# Nanobody design against YedF

The target is the putative sulfur carrier protein YedF: MNEKKTIVPDYRLDMVGEPCPYPAVATLEAMPSLKKGEILEVVSDCPQSINNIPLDAKNYGYTVLDIQQDGPTIRYLIQK

The starting nanobody is: QVQLVESGGGLVQAGGSLRLSCAASGSISSINLMGWYRQAPGKQRELVAAIDSGGRPYYADSVKGRFTISRDNAKNTVYLQMNSLKPGDTAVYYCNLFDILGFTYVHYWGQGTQVTVSS

The site centres on a helical face of YedF bearing Tyr22, Val25, Ala26, Glu29 and Ala30. Beside it lies a loop with Met15, Glu18, Pro19 and Pro21, while Tyr11, Leu34 and Leu40 form a hydrophobic patch near the end of the helix. Residues are numbered sequentially along each chain, with no antibody numbering scheme.

However plausible they look, all structures and binding effects here are computed rather than measured. Each candidate is made from, and compared with, the best design so far, called the parent.

## CDR1 and CDR3 along the helix

What's the likely effect of I31A? Likely a gain in binding. The binder's Ile31, in CDR1, rests against target Glu29, and alanine keeps that contact with only a methyl group. A bulky hydrocarbon may be unhelpful next to a carboxylate that prefers water, though the contacts alone do not explain the gain. This candidate becomes the parent.

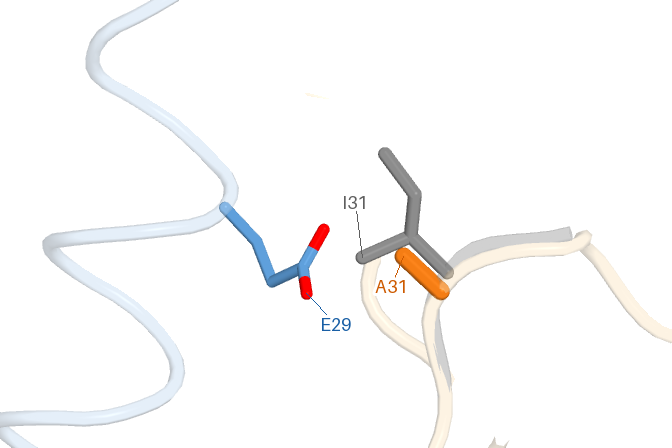
The I31A change beside target Glu29, with the old side chain in gray, the new one in orange and target residues in blue. In every panel, a dashed line is a polar contact in that particular model; only those that persist from model to model count as bonds in the text.

Is the F98S variant a stronger binder than the parent? No, it is predicted to be weaker. The binder's Phe98, in CDR3, lies against target Met15 and Tyr22, whereas serine only grazes Tyr22. Binder Tyr105 also picks up contacts with target Tyr22 and Ala26 and loses its hydrogen bonds to Asp14 and Glu18. A small polar residue probably leaves this hydrophobic spot underfilled, so the parent keeps Phe98.

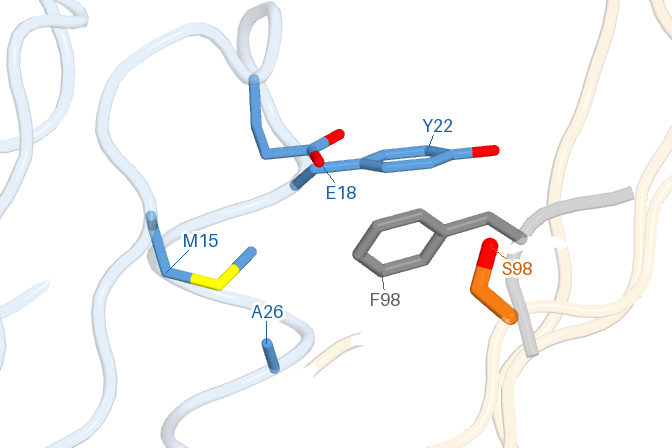
The F98S change with target Met15, Glu18, Tyr22 and Ala26.

What consequence would you predict for target engagement from N96Y + F98H + G102Q? Probably much weaker engagement. In the parent's CDR3, Asn96 brushes target Tyr22, Gly102 brushes Ala30, and Phe98 covers Met15 and Tyr22. The candidate has no reliable bound model, so its new contacts are unknown. Crowding at 96 or 102, or greater polarity at 98, could be responsible. All three changes are dropped.

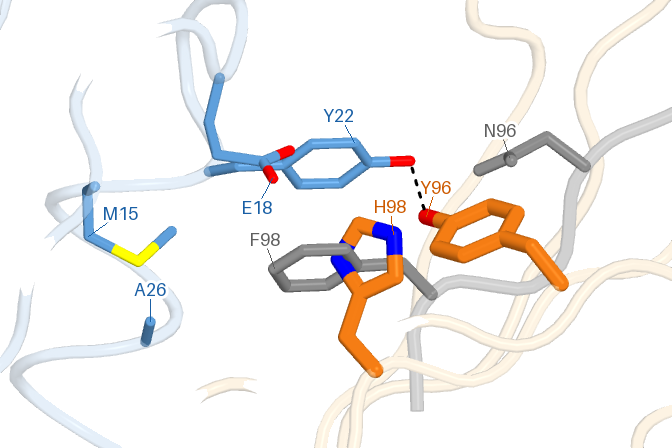
The F98H and N96Y changes with target Met15, Glu18, Tyr22 and Ala26.

## The aromatic side chains of CDR2 and CDR3

Does Y58D + N96S + F103M impair binding to the target? Yes, binding is predicted to be severely impaired. The parent's Tyr58, in CDR2, lies on target Pro21 and Val25, and its Phe103, in CDR3, sits among Tyr11, Ala30, Ser33, Leu34 and Leu40. The candidate removes both rings, shortens binder Asn96 and cannot be placed on the target with confidence. Lost hydrophobic contact is a reasonable suspect, but no single change can be blamed. The parent stays.

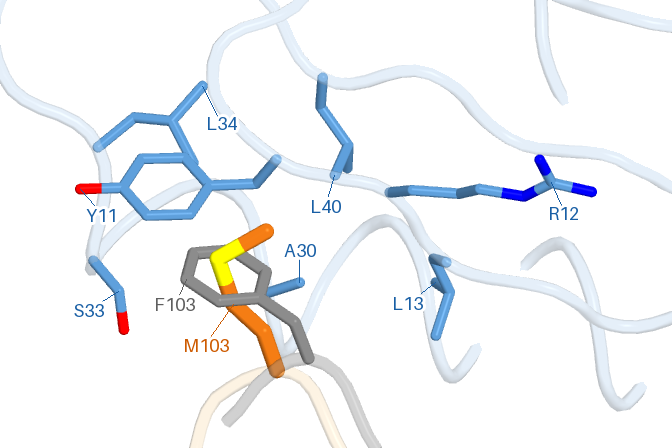
The F103M change, with the variant laid onto the earlier design's pose, near target Tyr11, Ala30, Ser33, Leu34 and Leu40.

What's the likely effect of A31I + F98E? Likely a large loss in binding. The first change restores the starting isoleucine beside target Glu29. The second puts a carboxylate where the binder's Phe98 meets target Met15 and Tyr22, not far from the acidic Glu18. No dependable complex emerges. Since the starting design engages the target with Ile31 in the model, the new charge is the likelier cause. Neither change is kept.

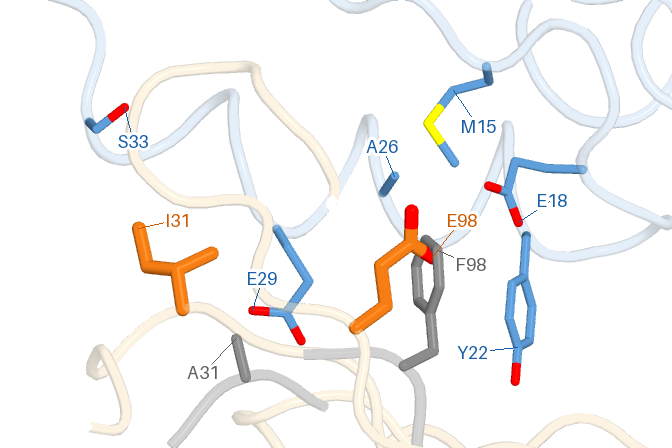
The F98E and A31I changes with target Met15, Glu18, Tyr22, Ala26 and Glu29.

Is the Y105D variant a stronger binder than the parent? No, it is predicted to be far weaker. The binder's Tyr105, in CDR3, leans on target Met15 and Glu18 and forms hydrogen bonds with Glu18 and the backbone of Asp14. With aspartate, the binding position becomes uncertain. Repulsion is a plausible reason, because the change brings a negative charge to an already acidic stretch of YedF. Tyr105 remains.

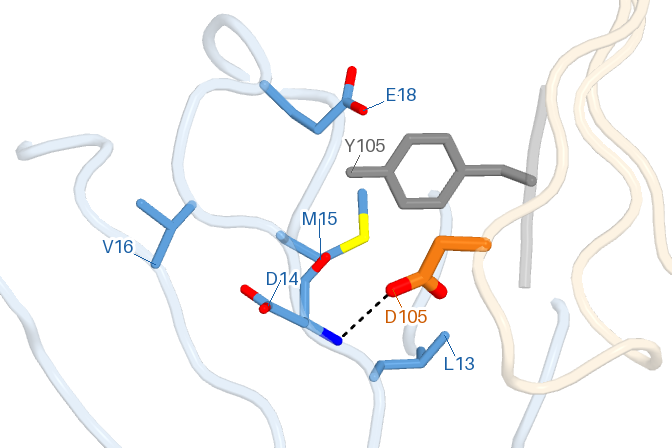
The Y105D change with target Leu13, Asp14, Met15, Val16 and Glu18.

How would you expect F103L + Y105K to affect target engagement? Probably weaker engagement. The binder's Lys105 keeps the hydrogen bond to the backbone of target Asp14 and makes a salt bridge with Glu18, although it leaves Met15. Binder Leu103 gives up the whole patch that phenylalanine occupies and merely skims target Arg12. The salt bridge, along with a new hydrogen bond from binder Ser53 to target Glu29, apparently cannot make up for the lost packing. The parent is retained.

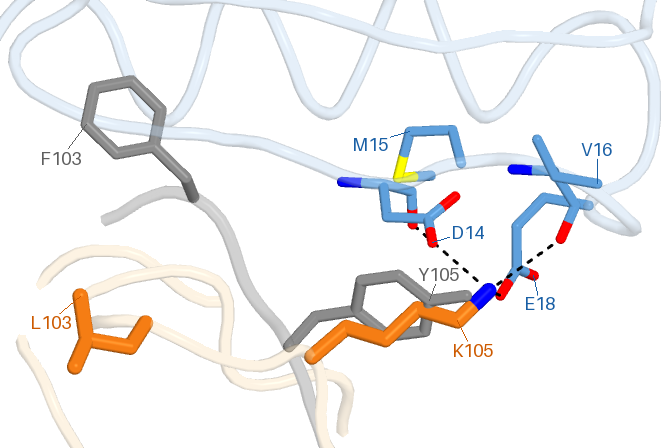
The F103L and Y105K changes, with the old binder laid onto the new pose, near target Asp14, Met15, Val16 and Glu18.

Does A31S + Y58P + F103Y impair binding to the target? Yes, a large loss is predicted. Serine replaces the binder alanine beside target Glu29, proline replaces the ring on Pro21 and Val25, and tyrosine brings a hydroxyl to the patch around Leu34 and Leu40. No trustworthy bound structure results. Proline might distort the binder's backbone, and the hydroxyl might be hard to bury, but these effects cannot be separated. The candidate is set aside.

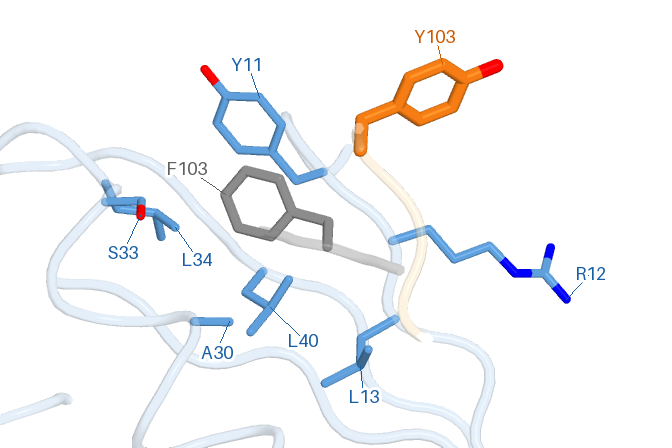
The F103Y change, with the variant laid onto the earlier design's pose, near target Tyr11, Ala30, Ser33, Leu34 and Leu40.

What's the likely effect of F98I + F103Y + Y105K? Likely a loss in binding. The binder's Ile98 holds on to target Tyr22 but loses Met15. Its Tyr103 occupies much of the same patch as phenylalanine but no longer reaches target Leu40, and its Lys105 again pairs with Glu18. Binder His107 also loses contact with target Tyr22. Thinner hydrophobic packing may outweigh the favorable charge pair, and the parent is unchanged.

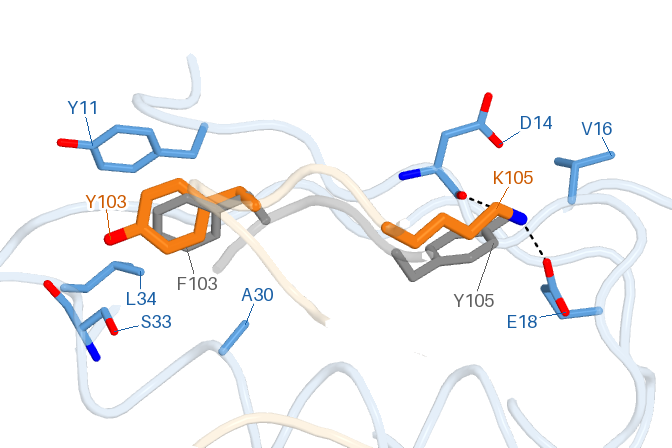
The F103Y and Y105K changes with target Tyr11, Asp14, Glu18, Ala30, Ser33 and Leu34.

## CDR3 between the Glu18 loop and the helix

Is the F98Y variant a stronger binder than the parent? No, it is expected to be weaker. The binder's Tyr98 keeps the contacts with target Met15 and Tyr22 and adds Glu18, so lost contact does not explain the result. The hydroxyl may be shielded from water without finding a good hydrogen-bond partner. Phe98 stays.

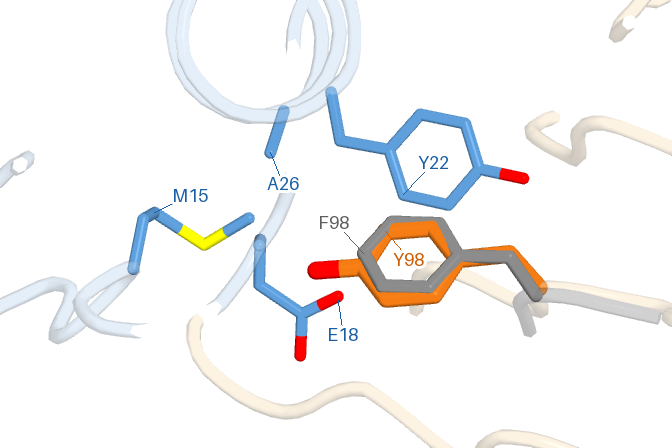
The F98Y change with target Met15, Glu18, Tyr22 and Ala26.

What would you predict for target engagement with Y105T? Probably no real change in engagement. Threonine gives up the binder tyrosine's hydrogen bonds to target Asp14 and Glu18 and only brushes Met15, while binder Phe98 gains contact with Glu18. Those bonds seem to contribute little overall, which suggests that aspartate's large effect at this position comes from its charge. With no advantage to threonine, the parent keeps Tyr105.

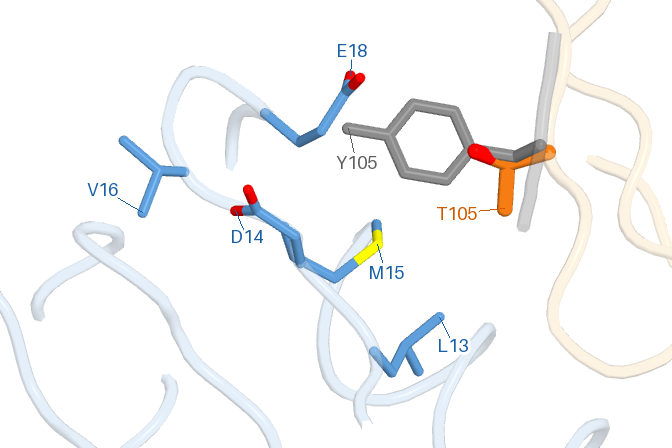
The Y105T change with target Leu13, Asp14, Met15, Val16 and Glu18.

Does I100H + Y105F impair binding to the target? Yes, binding is predicted to be impaired. The binder's Ile100, in CDR3, sits against target Ala26 and Glu29, but histidine hardly reaches Glu29 and leaves Ala26. Binder Phe105, with no hydroxyl, trades the Asp14–Glu18 stretch for target Leu13, Ala26 and Ala30. Because threonine is tolerated at 105, poorer packing at 100 is a plausible cause, though the relocated ring could also matter. Both changes are discarded.

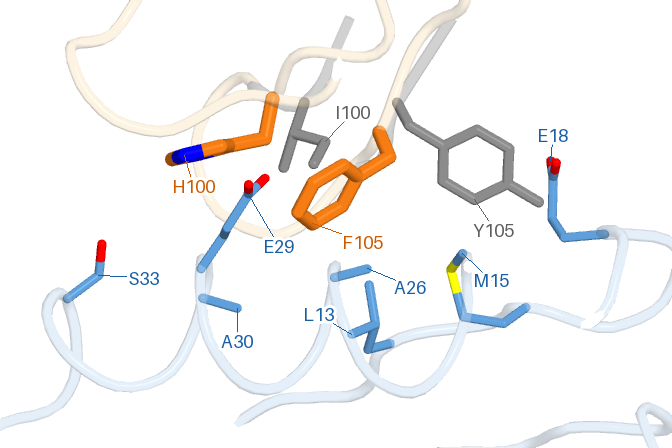
The Y105F and I100H changes with target Leu13, Met15, Glu18, Ala26, Glu29 and Ala30.

What's the likely effect of I100L + H107N? Likely a gain in binding. The binder's Leu100 keeps target Ala26 and Glu29 and extends to Ala30. Asn107, also in CDR3, preserves histidine's hydrogen bond to target Glu18 but sheds its packing against Glu18 and Tyr22. Binder Asn96 now forms a hydrogen bond with target Tyr22, and Phe98 reaches Glu18 and Ala26. CDR3 appears to settle more closely onto the helix, though neither change can take the credit alone. The pair is carried forward.

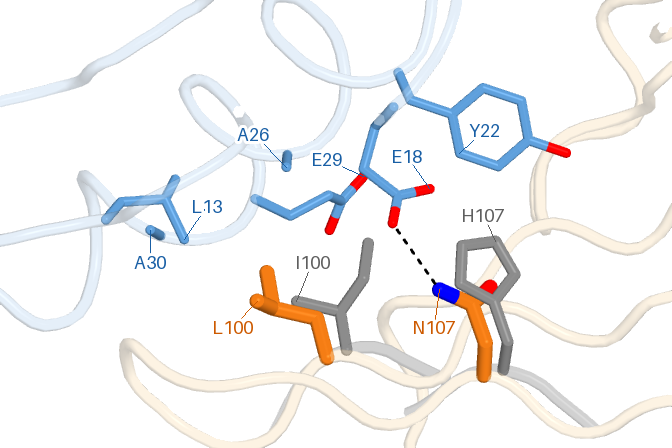
The I100L and H107N changes with target Glu18, Tyr22, Ala26, Glu29 and Ala30.

## CDR2 and the helix face

Is the Y58D + D99L variant a stronger binder than the parent? No, it is modelled as weaker. The binder's Asp58 still touches target Pro21 but loses Val25, while position 99 in CDR3 has no stable target contact with either side chain. Other contacts shift too, with binder Leu100 leaving target Ala26 and binder Asp52 approaching the like-charged Glu29. Putting a short, charged group on a nonpolar surface is the more evident cost. The parent stands.

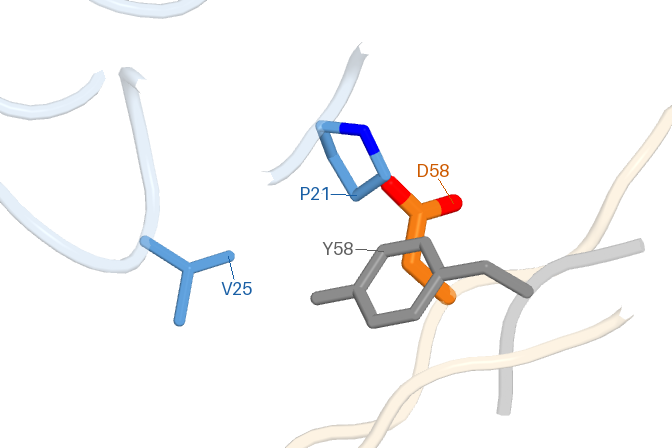
The Y58D change with target Pro21 and Val25.

What consequence for target engagement would you expect from D52A + G102T + F103Y? Probably much weaker engagement. The parent's Asp52, in CDR2, only grazes target Val25, as its Gly102 does Ala30, while its Phe103 fills the hydrophobic patch. The candidate yields no convincing complex. An earlier candidate with Tyr103 still docks in the model, so the other changes probably contribute, perhaps because the loop needs glycine's flexibility at 102. None is adopted.

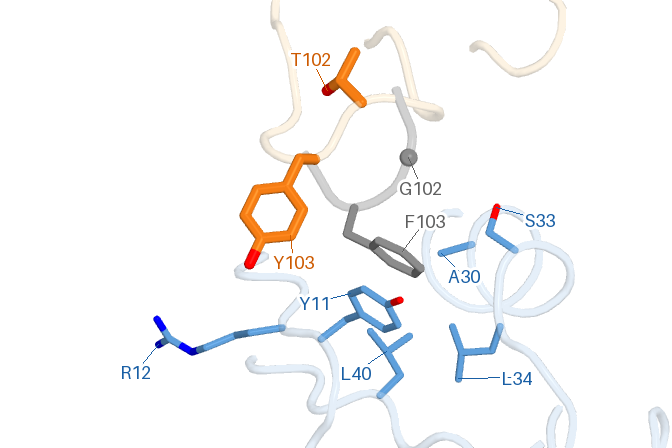
The F103Y and G102T changes, with the variant laid onto the earlier design's pose, near target Tyr11, Ala30, Ser33, Leu34 and Leu40.

Does L33I + F98M impair binding to the target? No, it is predicted to improve binding. In CDR1, the binder's Ile33 keeps leucine's contacts with target Tyr22 and Val25 and adds Ala26. Binder Met98 gives up Ala26 but still lies against target Met15, Glu18 and Tyr22, so a flexible nonpolar chain can evidently serve in place of the ring. Binder Ser53 gains hydrogen bonds to target Glu29, although Asp52 also comes close to that carboxylate. The two changes may complement each other, and together they enter the parent.

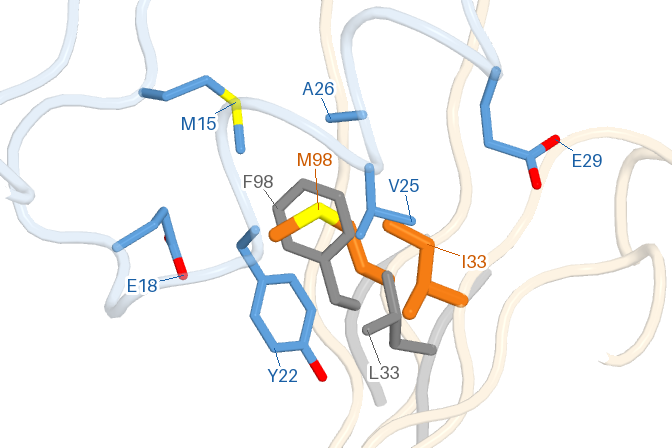
The F98M and L33I changes with target Met15, Glu18, Tyr22, Val25, Ala26 and Glu29.

What's the likely effect of P57T? Likely no real change. Neither proline nor threonine at this CDR2 position makes lasting contact with YedF. The binder's framework residue Leu47 loses touch with target Pro19, at no evident cost. Pro57 is kept.

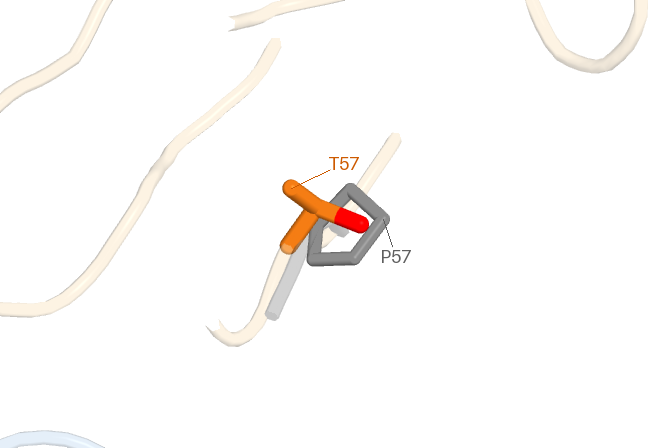
The P57T change, with no target residue close enough to be drawn.

Is the Y58F + D99E + T104S variant a stronger binder than the parent? Yes, it is predicted to be stronger. The binder's Phe58 rests on target Pro21 and Val25 just as tyrosine does, and Glu99 and Ser104 in CDR3, like the residues they replace, make no sustained target contact. The contacts therefore do not explain the gain. Removing a hydroxyl beside a nonpolar surface could help, as could a subtle adjustment of CDR3. All three changes are kept.

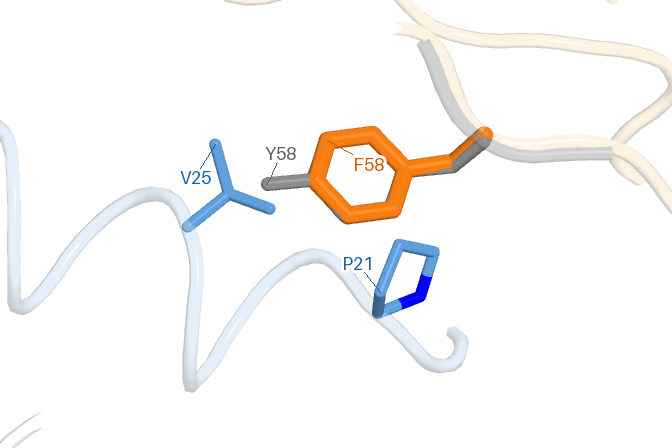
The Y58F change with target Pro21 and Val25.

## What YedF wants from a binder

The best design carries I31A + L33I + Y58F + F98M + D99E + I100L + T104S + H107N. It is predicted to bind far better than the starting nanobody, with a confidently modelled interface.

Its sequence is: QVQLVESGGGLVQAGGSLRLSCAASGSISSANIMGWYRQAPGKQRELVAAIDSGGRPFYADSVKGRFTISRDNAKNTVYLQMNSLKPGDTAVYYCNLMELLGFSYVNYWGQGTQVTVSS

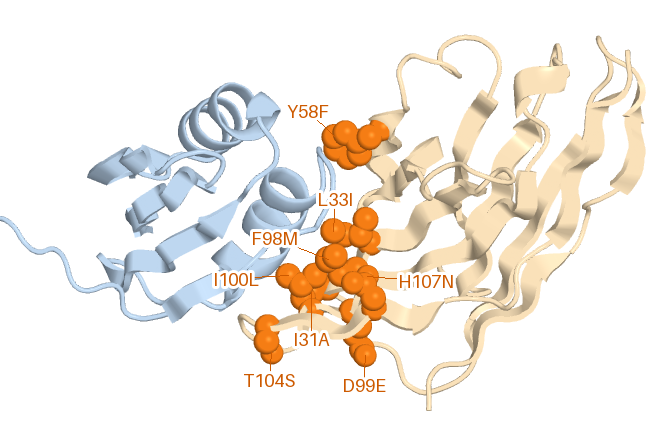
The final complex, with the target in pale blue, the binder in pale orange and side chains that differ from the start as orange spheres.

The predictions favor nonpolar cover along the target's helix and the patches beside it. Binder position 98 does best with methionine or phenylalanine against target Met15 and Tyr22. Binder Ile33 and Leu100 cover the helix from Tyr22 to Ala30, and Phe58 lies on Pro21 and Val25, although each arrives with other changes. Binder Phe103 fills the patch around target Tyr11, Leu34 and Leu40. Every candidate that replaces it fares worse, though none does so in isolation. At binder position 31, alanine is preferred to isoleucine.

Polar contacts complete the modelled interface: binder Ser53 with target Glu29, Asn96 with Tyr22, Asn107 with Glu18, and binder Arg56 in a salt bridge with target Asp56. Binder position 105 accepts either tyrosine or threonine.

The predictions argue against aspartate at binder position 105 and serine or tyrosine at 98. Less directly, they also disfavor acidic residues at 58 and 98, histidine at 100, and replacing Gly102. A new salt bridge to the acidic Glu18 does not rescue the candidates that lose hydrophobic packing, so that packing is the first thing to preserve.